User: The target is a Knr4/Smi1-like domain-containing protein.

Target sequence: MLNVDDIRERYNQLYPEDGVMENTLERIEDILQLKLPTDFRNIAKFYSGGLLGGISCFAFTHEHITPNIVDETLRLRTSINLPSNFVVLAEPPNSLIIMDTQNPPSIIWCDATDTKRISTMTFISPPTLWETFFDFFTKLVEDEEEEQLEE

Starting minibinder: EDDRREYIRREIRKIADRRARRYLLELAALGLDDDSEAPEFVDETLEAVREYFRENMGSSPEAEAGPNFDPREVIREALRLARALGRLRRR

Expert: Every structure and outcome here is computed, and none comes from a binding measurement.

User: What does K14V/Y52F/M57Y do to the binder?

Expert: K14 is in helix 1, and Y52 and M57 are in helix 2. Their contacts are unknown, since the starting design has no reliable placement on the target. The variant is inferior by the score. It cannot be placed either, so contacts offer no explanation, and the start remains the parent.

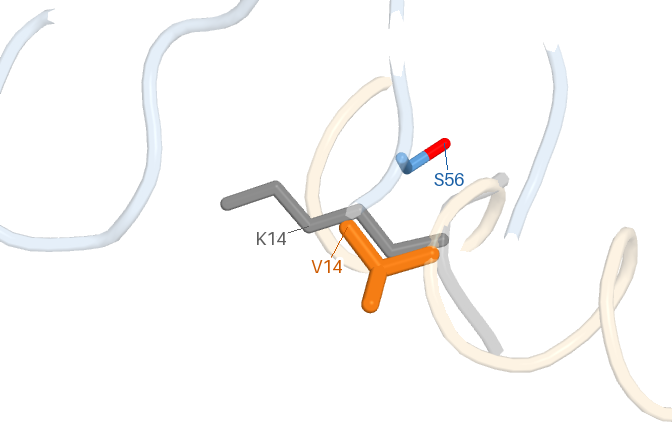
K14V is shown near target S56, with the old binder overlaid on the new pose, the old side chain gray, the new one orange and the target blue. Throughout, dashed lines are the polar contacts of just the one model drawn; only those that persist from model to model count as bonds in the text.

User: What about E11I/Y52M?

Expert: Neither binder E11, in helix 1, nor Y52 has an assignable partner. The modelled interaction gets weaker. The binding geometry is still uncertain, leaving the cause open.

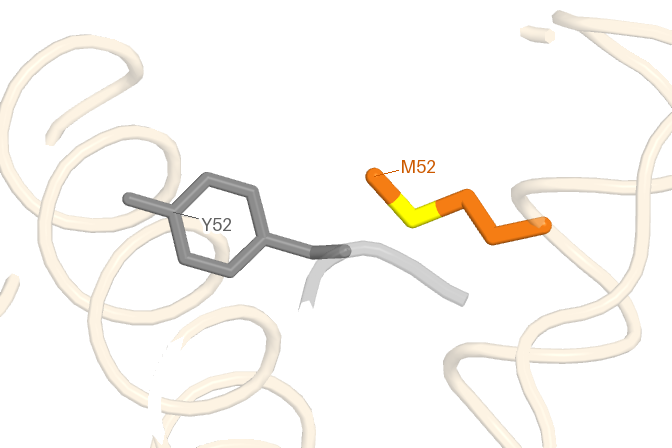
Y52M is shown with the old binder overlaid on the new pose.

User: And D3P?

Expert: Binder D3 lies at the start of helix 1, also without defined contacts. This variant is far superior by the score and becomes the parent. The binder now docks confidently, with P3 grazing target H64 and I65. So light a contact hardly explains the gain; proline may steady the start of the helix, or removing a negative charge may help.

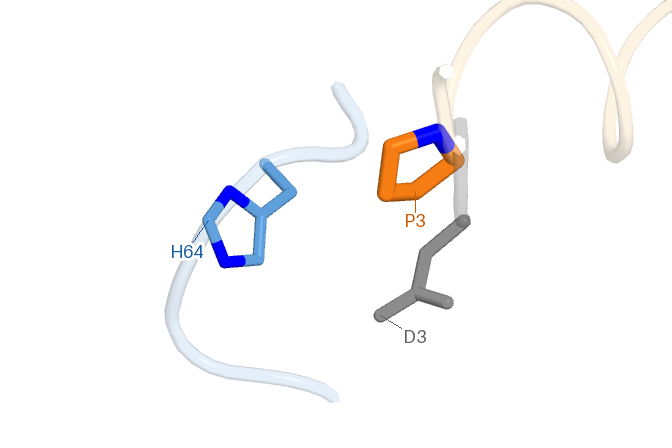
D3P is shown beside target H64.

User: What happens with Y7W?

Expert: Binder Y7, in helix 1, rests against target I65. The score is essentially unchanged, and the parent stays. W7 keeps that contact and also covers target S48, G49, G50 and A59, but the larger ring's reach brings no evident benefit alone.

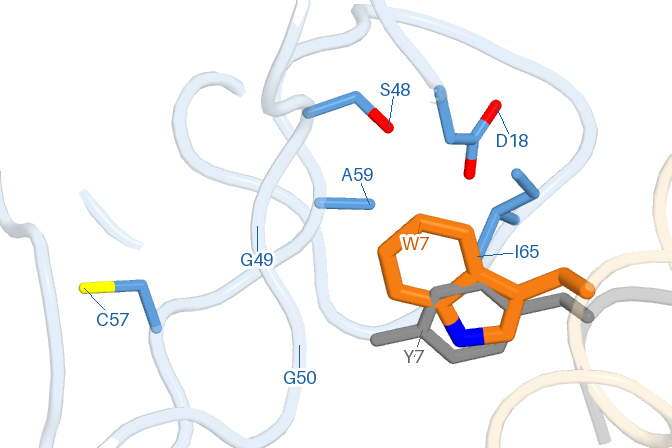
Y7W is shown among target residues including S48, G49, G50, A59 and I65.

User: And in the combination Y7W/L25R/L85R?

Expert: Binder Y7 meets target I65, L25 in helix 1 lies against target E151, and L85 in helix 4 has no lasting partner. The variant scores about level with the parent and is not kept. W7 spreads over the same patch as before, R25 only brushes target E151, and R85 finds no steady contact. Apparently neither arginine adds a useful polar interaction here.

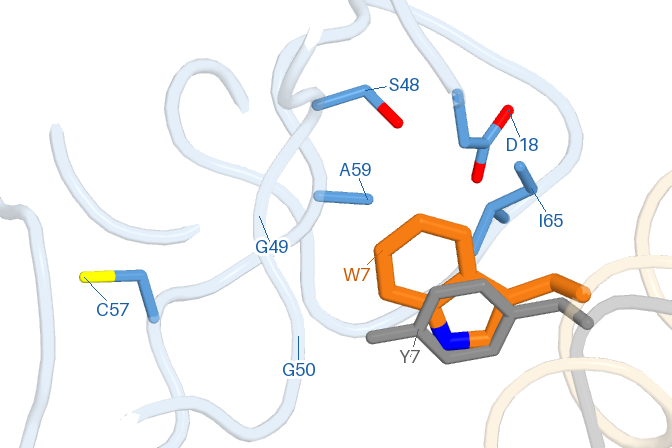
Y7W in this combination is shown with target S48, G49, G50, A59 and I65.

User: How does Y7E/R18V fare?

Expert: Besides Y7 on target I65, this replaces helix 1 residue R18, which forms salt bridges with target E144 and E147. The modelled interaction gets much weaker, and the binder loses its reliable placement. Losing the aromatic ring, the charge pairing or both could be responsible.

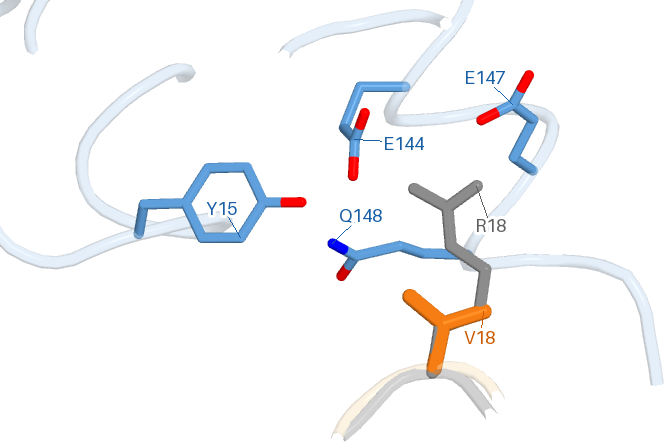
R18V is overlaid on the parent's pose near target Y15, E144, E147 and Q148.

User: What about E11H/K14I?

Expert: Binder E11 lies against target G50, and K14 against target Y15 and L51; both hydrogen-bond to the L51 backbone. By the score, the variant is far inferior. No dependable complex emerges. Isoleucine cannot reproduce lysine's hydrogen bond, and histidine may not match glutamate's reach, though their effects cannot be separated.

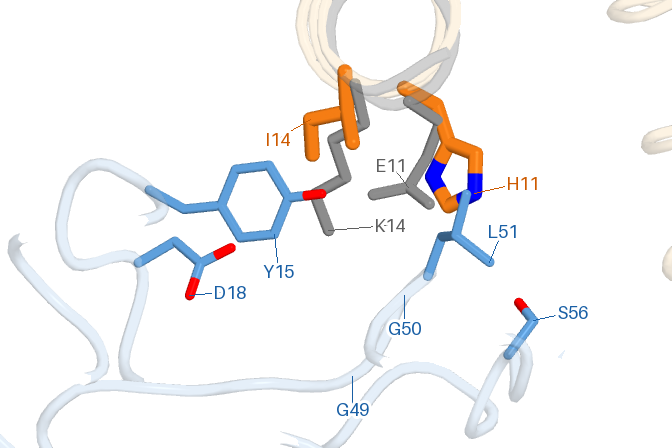
E11H/K14I is overlaid on the parent's pose near target Y15, D18, G50 and L51.

User: What does P3E/Y7W/L88R do?

Expert: Binder P3 grazes target H64 and I65, Y7 rests on I65, and L88 in helix 4 has no steady target contact. The modelled interaction becomes much weaker. E3 just reaches target H64, W7 covers target G50, A59 and I65, and R88 has no partner. Since Y7W alone is neutral, suspicion falls on the return of an acid at position 3, or on R88 disturbing the binder's own fold.

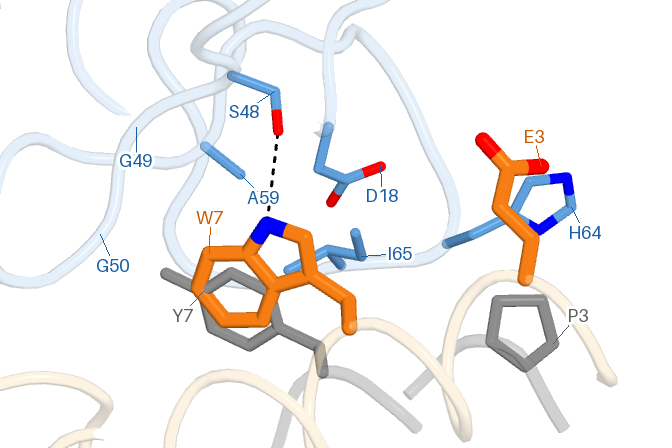
P3E and Y7W are shown with target residues including G50, A59, H64 and I65.

User: And R21Y/L25R?

Expert: Binder R21, in helix 1, lightly touches target Q148 and L149, while L25 lies on target E151. This variant is far inferior by the score, and its docking is uncertain. L25R is tolerated in the earlier combination, so R21Y is the likelier cause. A flexible, positive side chain may suit this acidic end of the target better than a rigid ring.

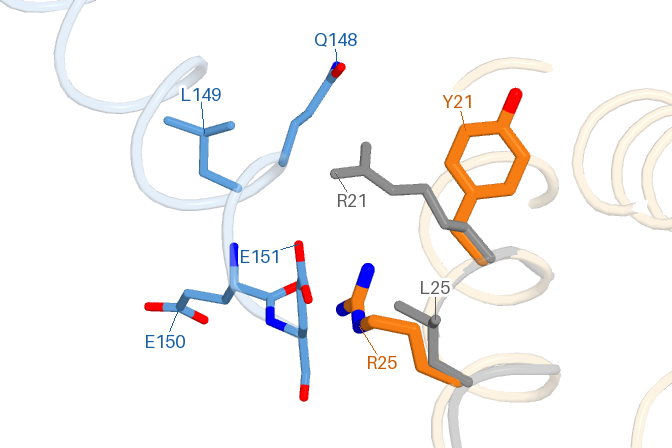
R21Y/L25R is overlaid on the parent's pose beside target Q148, L149, E150 and E151.

User: How about Y7W/D17L?

Expert: Binder Y7 contacts target I65, and D17 in helix 1 has no consistent partner. The modelled interaction gets stronger, making this the new parent. W7 again covers its wider patch, and L17 skims target L14, Y15 and P16. Binder R13 now meets target P16 and R18 meets target L51, while binder N56 eases off target S56. As Y7W alone is neutral, D17L seems to make the difference, at least alongside W7, perhaps because leucine suits those largely nonpolar neighbours better than aspartate.

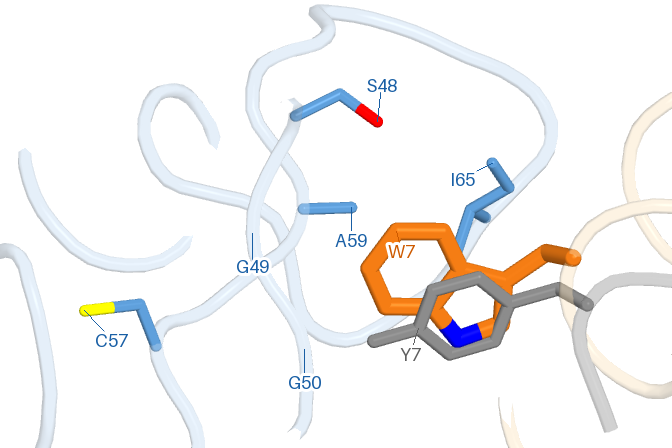
Y7W is shown against target S48, G49, G50, C57, A59 and I65.

User: What happens with N56S?

Expert: Binder N56, in helix 2, now only skims target S56 and P67. The score hardly moves, so the parent is retained. The serine keeps a faint contact with target P67, and binder R13 leaves target P16. Position 56 appears peripheral.

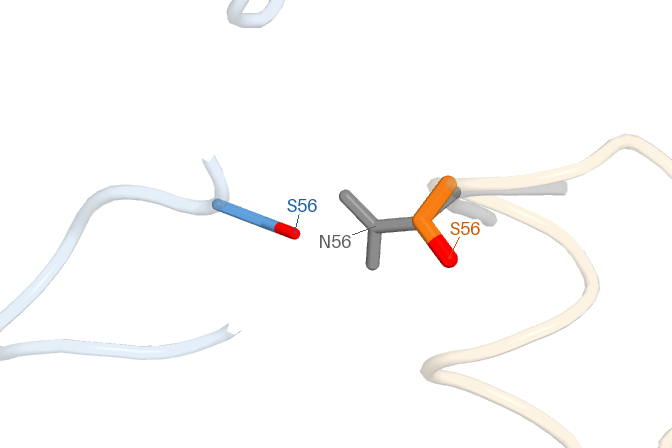
The binder's N56S change is shown beside the target's S56.

User: What about R4M/L25R/L85R?

Expert: Binder R4, in helix 1, brushes target H64 and I65; L25 and L85 have no steady contacts in this parent. The variant is superior by the score, and all three changes carry forward. M4 settles against target I65. R25 hydrogen-bonds to the backbone of target Q148 and lies along L149, while R85 bonds to the backbone of target Q13. Binder K14 gains a hydrogen bond to target Y11, though binder R21 loses its packing against target Q148.

Nonpolar packing and the new hydrogen bonds may both help. The same arginines give no gain in the variant lacking M4 and L17, so no single change can take the credit.

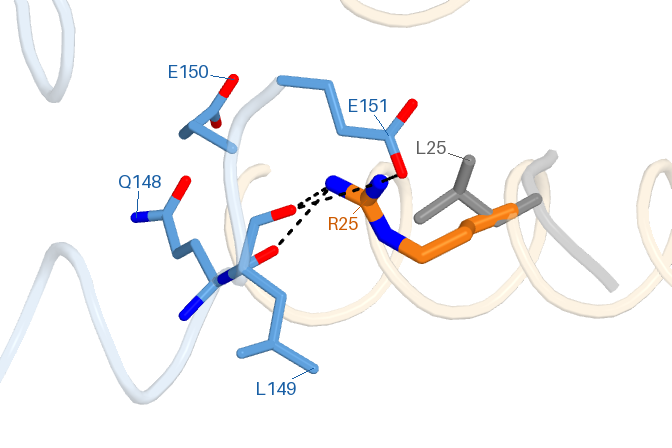
L25R is shown with target Q148, L149, E150 and E151.

User: How does R10N/Y52H compare?

Expert: Binder R10, in helix 1, lies against target D18, forms a salt bridge with it, and hydrogen-bonds to its backbone and to target S48. Binder Y52 rests on target L51 and S56, hydrogen-bonding to the latter. The modelled interaction gets weaker. N10 scarcely reaches D18, and H52 only grazes L51 and S56, suggesting that the shorter side chains cannot span the gaps.

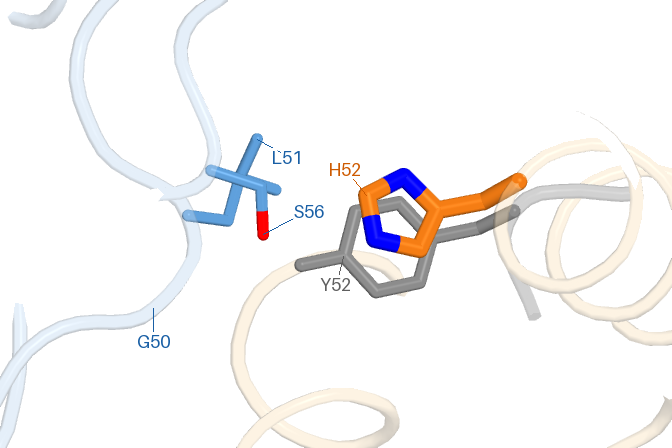
Y52H is shown near target G50, L51 and S56.

User: And E11K/R18Q?

Expert: Binder E11 contacts target G50 and bonds to the L51 backbone. Binder R18 lies against target L51 and E147 and pairs with E144. The result is far inferior by the score, with no trustworthy placement. Reversing one charge and removing the other probably disrupts these polar contacts, although neither position is ever changed alone.

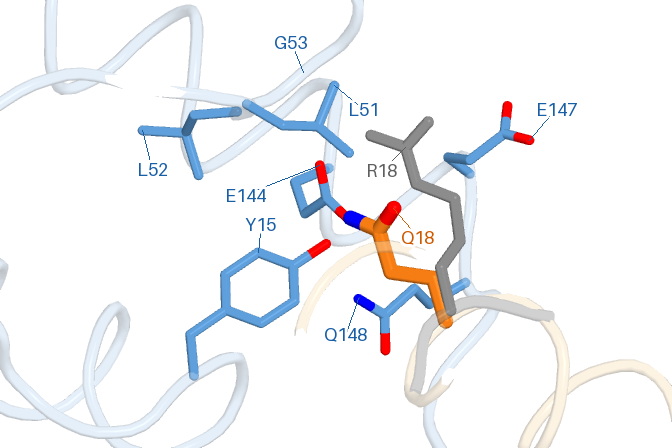
R18Q is overlaid on the parent's pose near target residues including L51, E144 and E147.

User: What does K14R do?

Expert: Binder K14 sits against target Y15 and L51, forms a salt bridge with D18, and hydrogen-bonds to Y11 and the backbones of G49 and L51. With arginine, the modelled interaction gets weaker. R14 keeps most of these contacts but loses the bond to target G49, and binder R18 comes away from target L51. Lysine's compact tip probably fits this site better than arginine's broad, flat one.

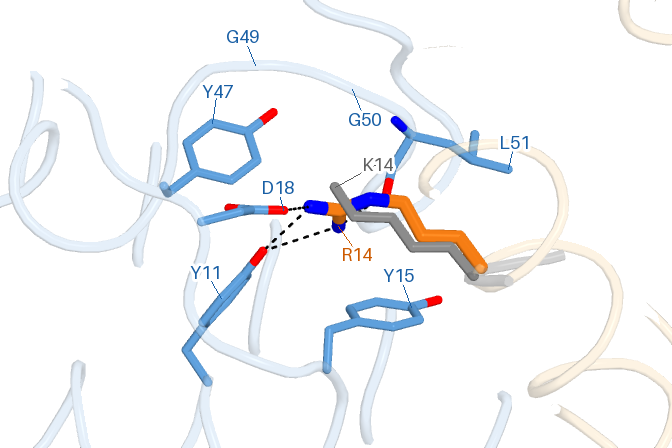
K14R is shown among target residues including Y11, Y15, D18, G49 and L51.

User: What about P3H/R89V?

Expert: Binder P3 rests on target H64, and R89 in helix 4 brushes target Q13 and E151. The variant is comparable by the score, and the parent stays. H3 keeps the H64 contact, while V89 has no steady partner. Proline thus seems dispensable in this background, and avoiding an acid at position 3 may matter more.

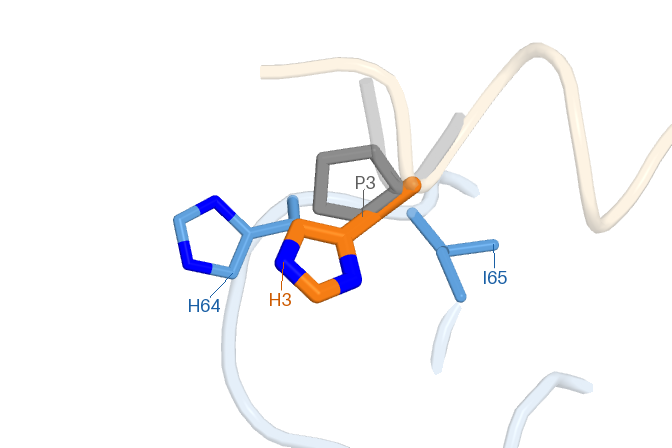
P3H is shown beside target H64 and I65.

User: Which design is best overall?

Expert: The one carrying D3P/R4M/Y7W/D17L/L25R/L85R. It is far superior to the start by the score, and its interface is confidently predicted.

Its sequence: EDPMREWIRREIRKIALRRARRYLRELAALGLDDDSEAPEFVDETLEAVREYFRENMGSSPEAEAGPNFDPREVIREALRLARARGRLRRR

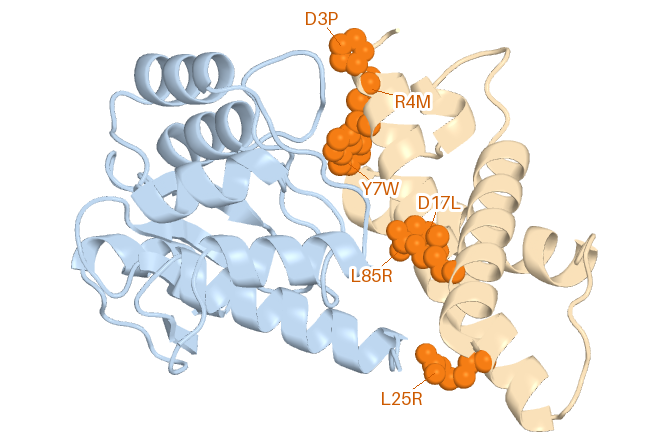
The whole complex is shown with the target pale blue, the binder pale orange and side chains that differ from the start as orange spheres.

User: What does this target want from a binder?

Expert: The predictions favor an interface carried by helix 1, with a precisely fitted polar centre. The clearest preference is lysine at binder position 14, reaching target Y11, D18 and the G49 and L51 backbones. Around it, binder R10 pairs with target D18, E11 bonds to the target L51 backbone, and Y52 from helix 2 meets target L51 and S56, though evidence for these three comes from combined changes.

Near the start of helix 1, the predictions favor proline or histidine at position 3 against target H64, with nonpolar M4 and aromatic W7 on target I65. Farther along, they prefer leucine to aspartate at position 17, beside target Y15. Long, positive side chains appear to suit the target's acidic end, where binder R18 and R22 pair with target E144 and E147, and binder R21 and R25 hydrogen-bond to target Q148. At the edges, binder M57 rests on target P67 and R85 bonds to the target Q13 backbone.

The predictions argue against acids at binder positions 3 and 7, shorter side chains at 10, 18 and 52, an aromatic ring at 21, and replacing E11 or K14, even when K14 keeps its charge as arginine.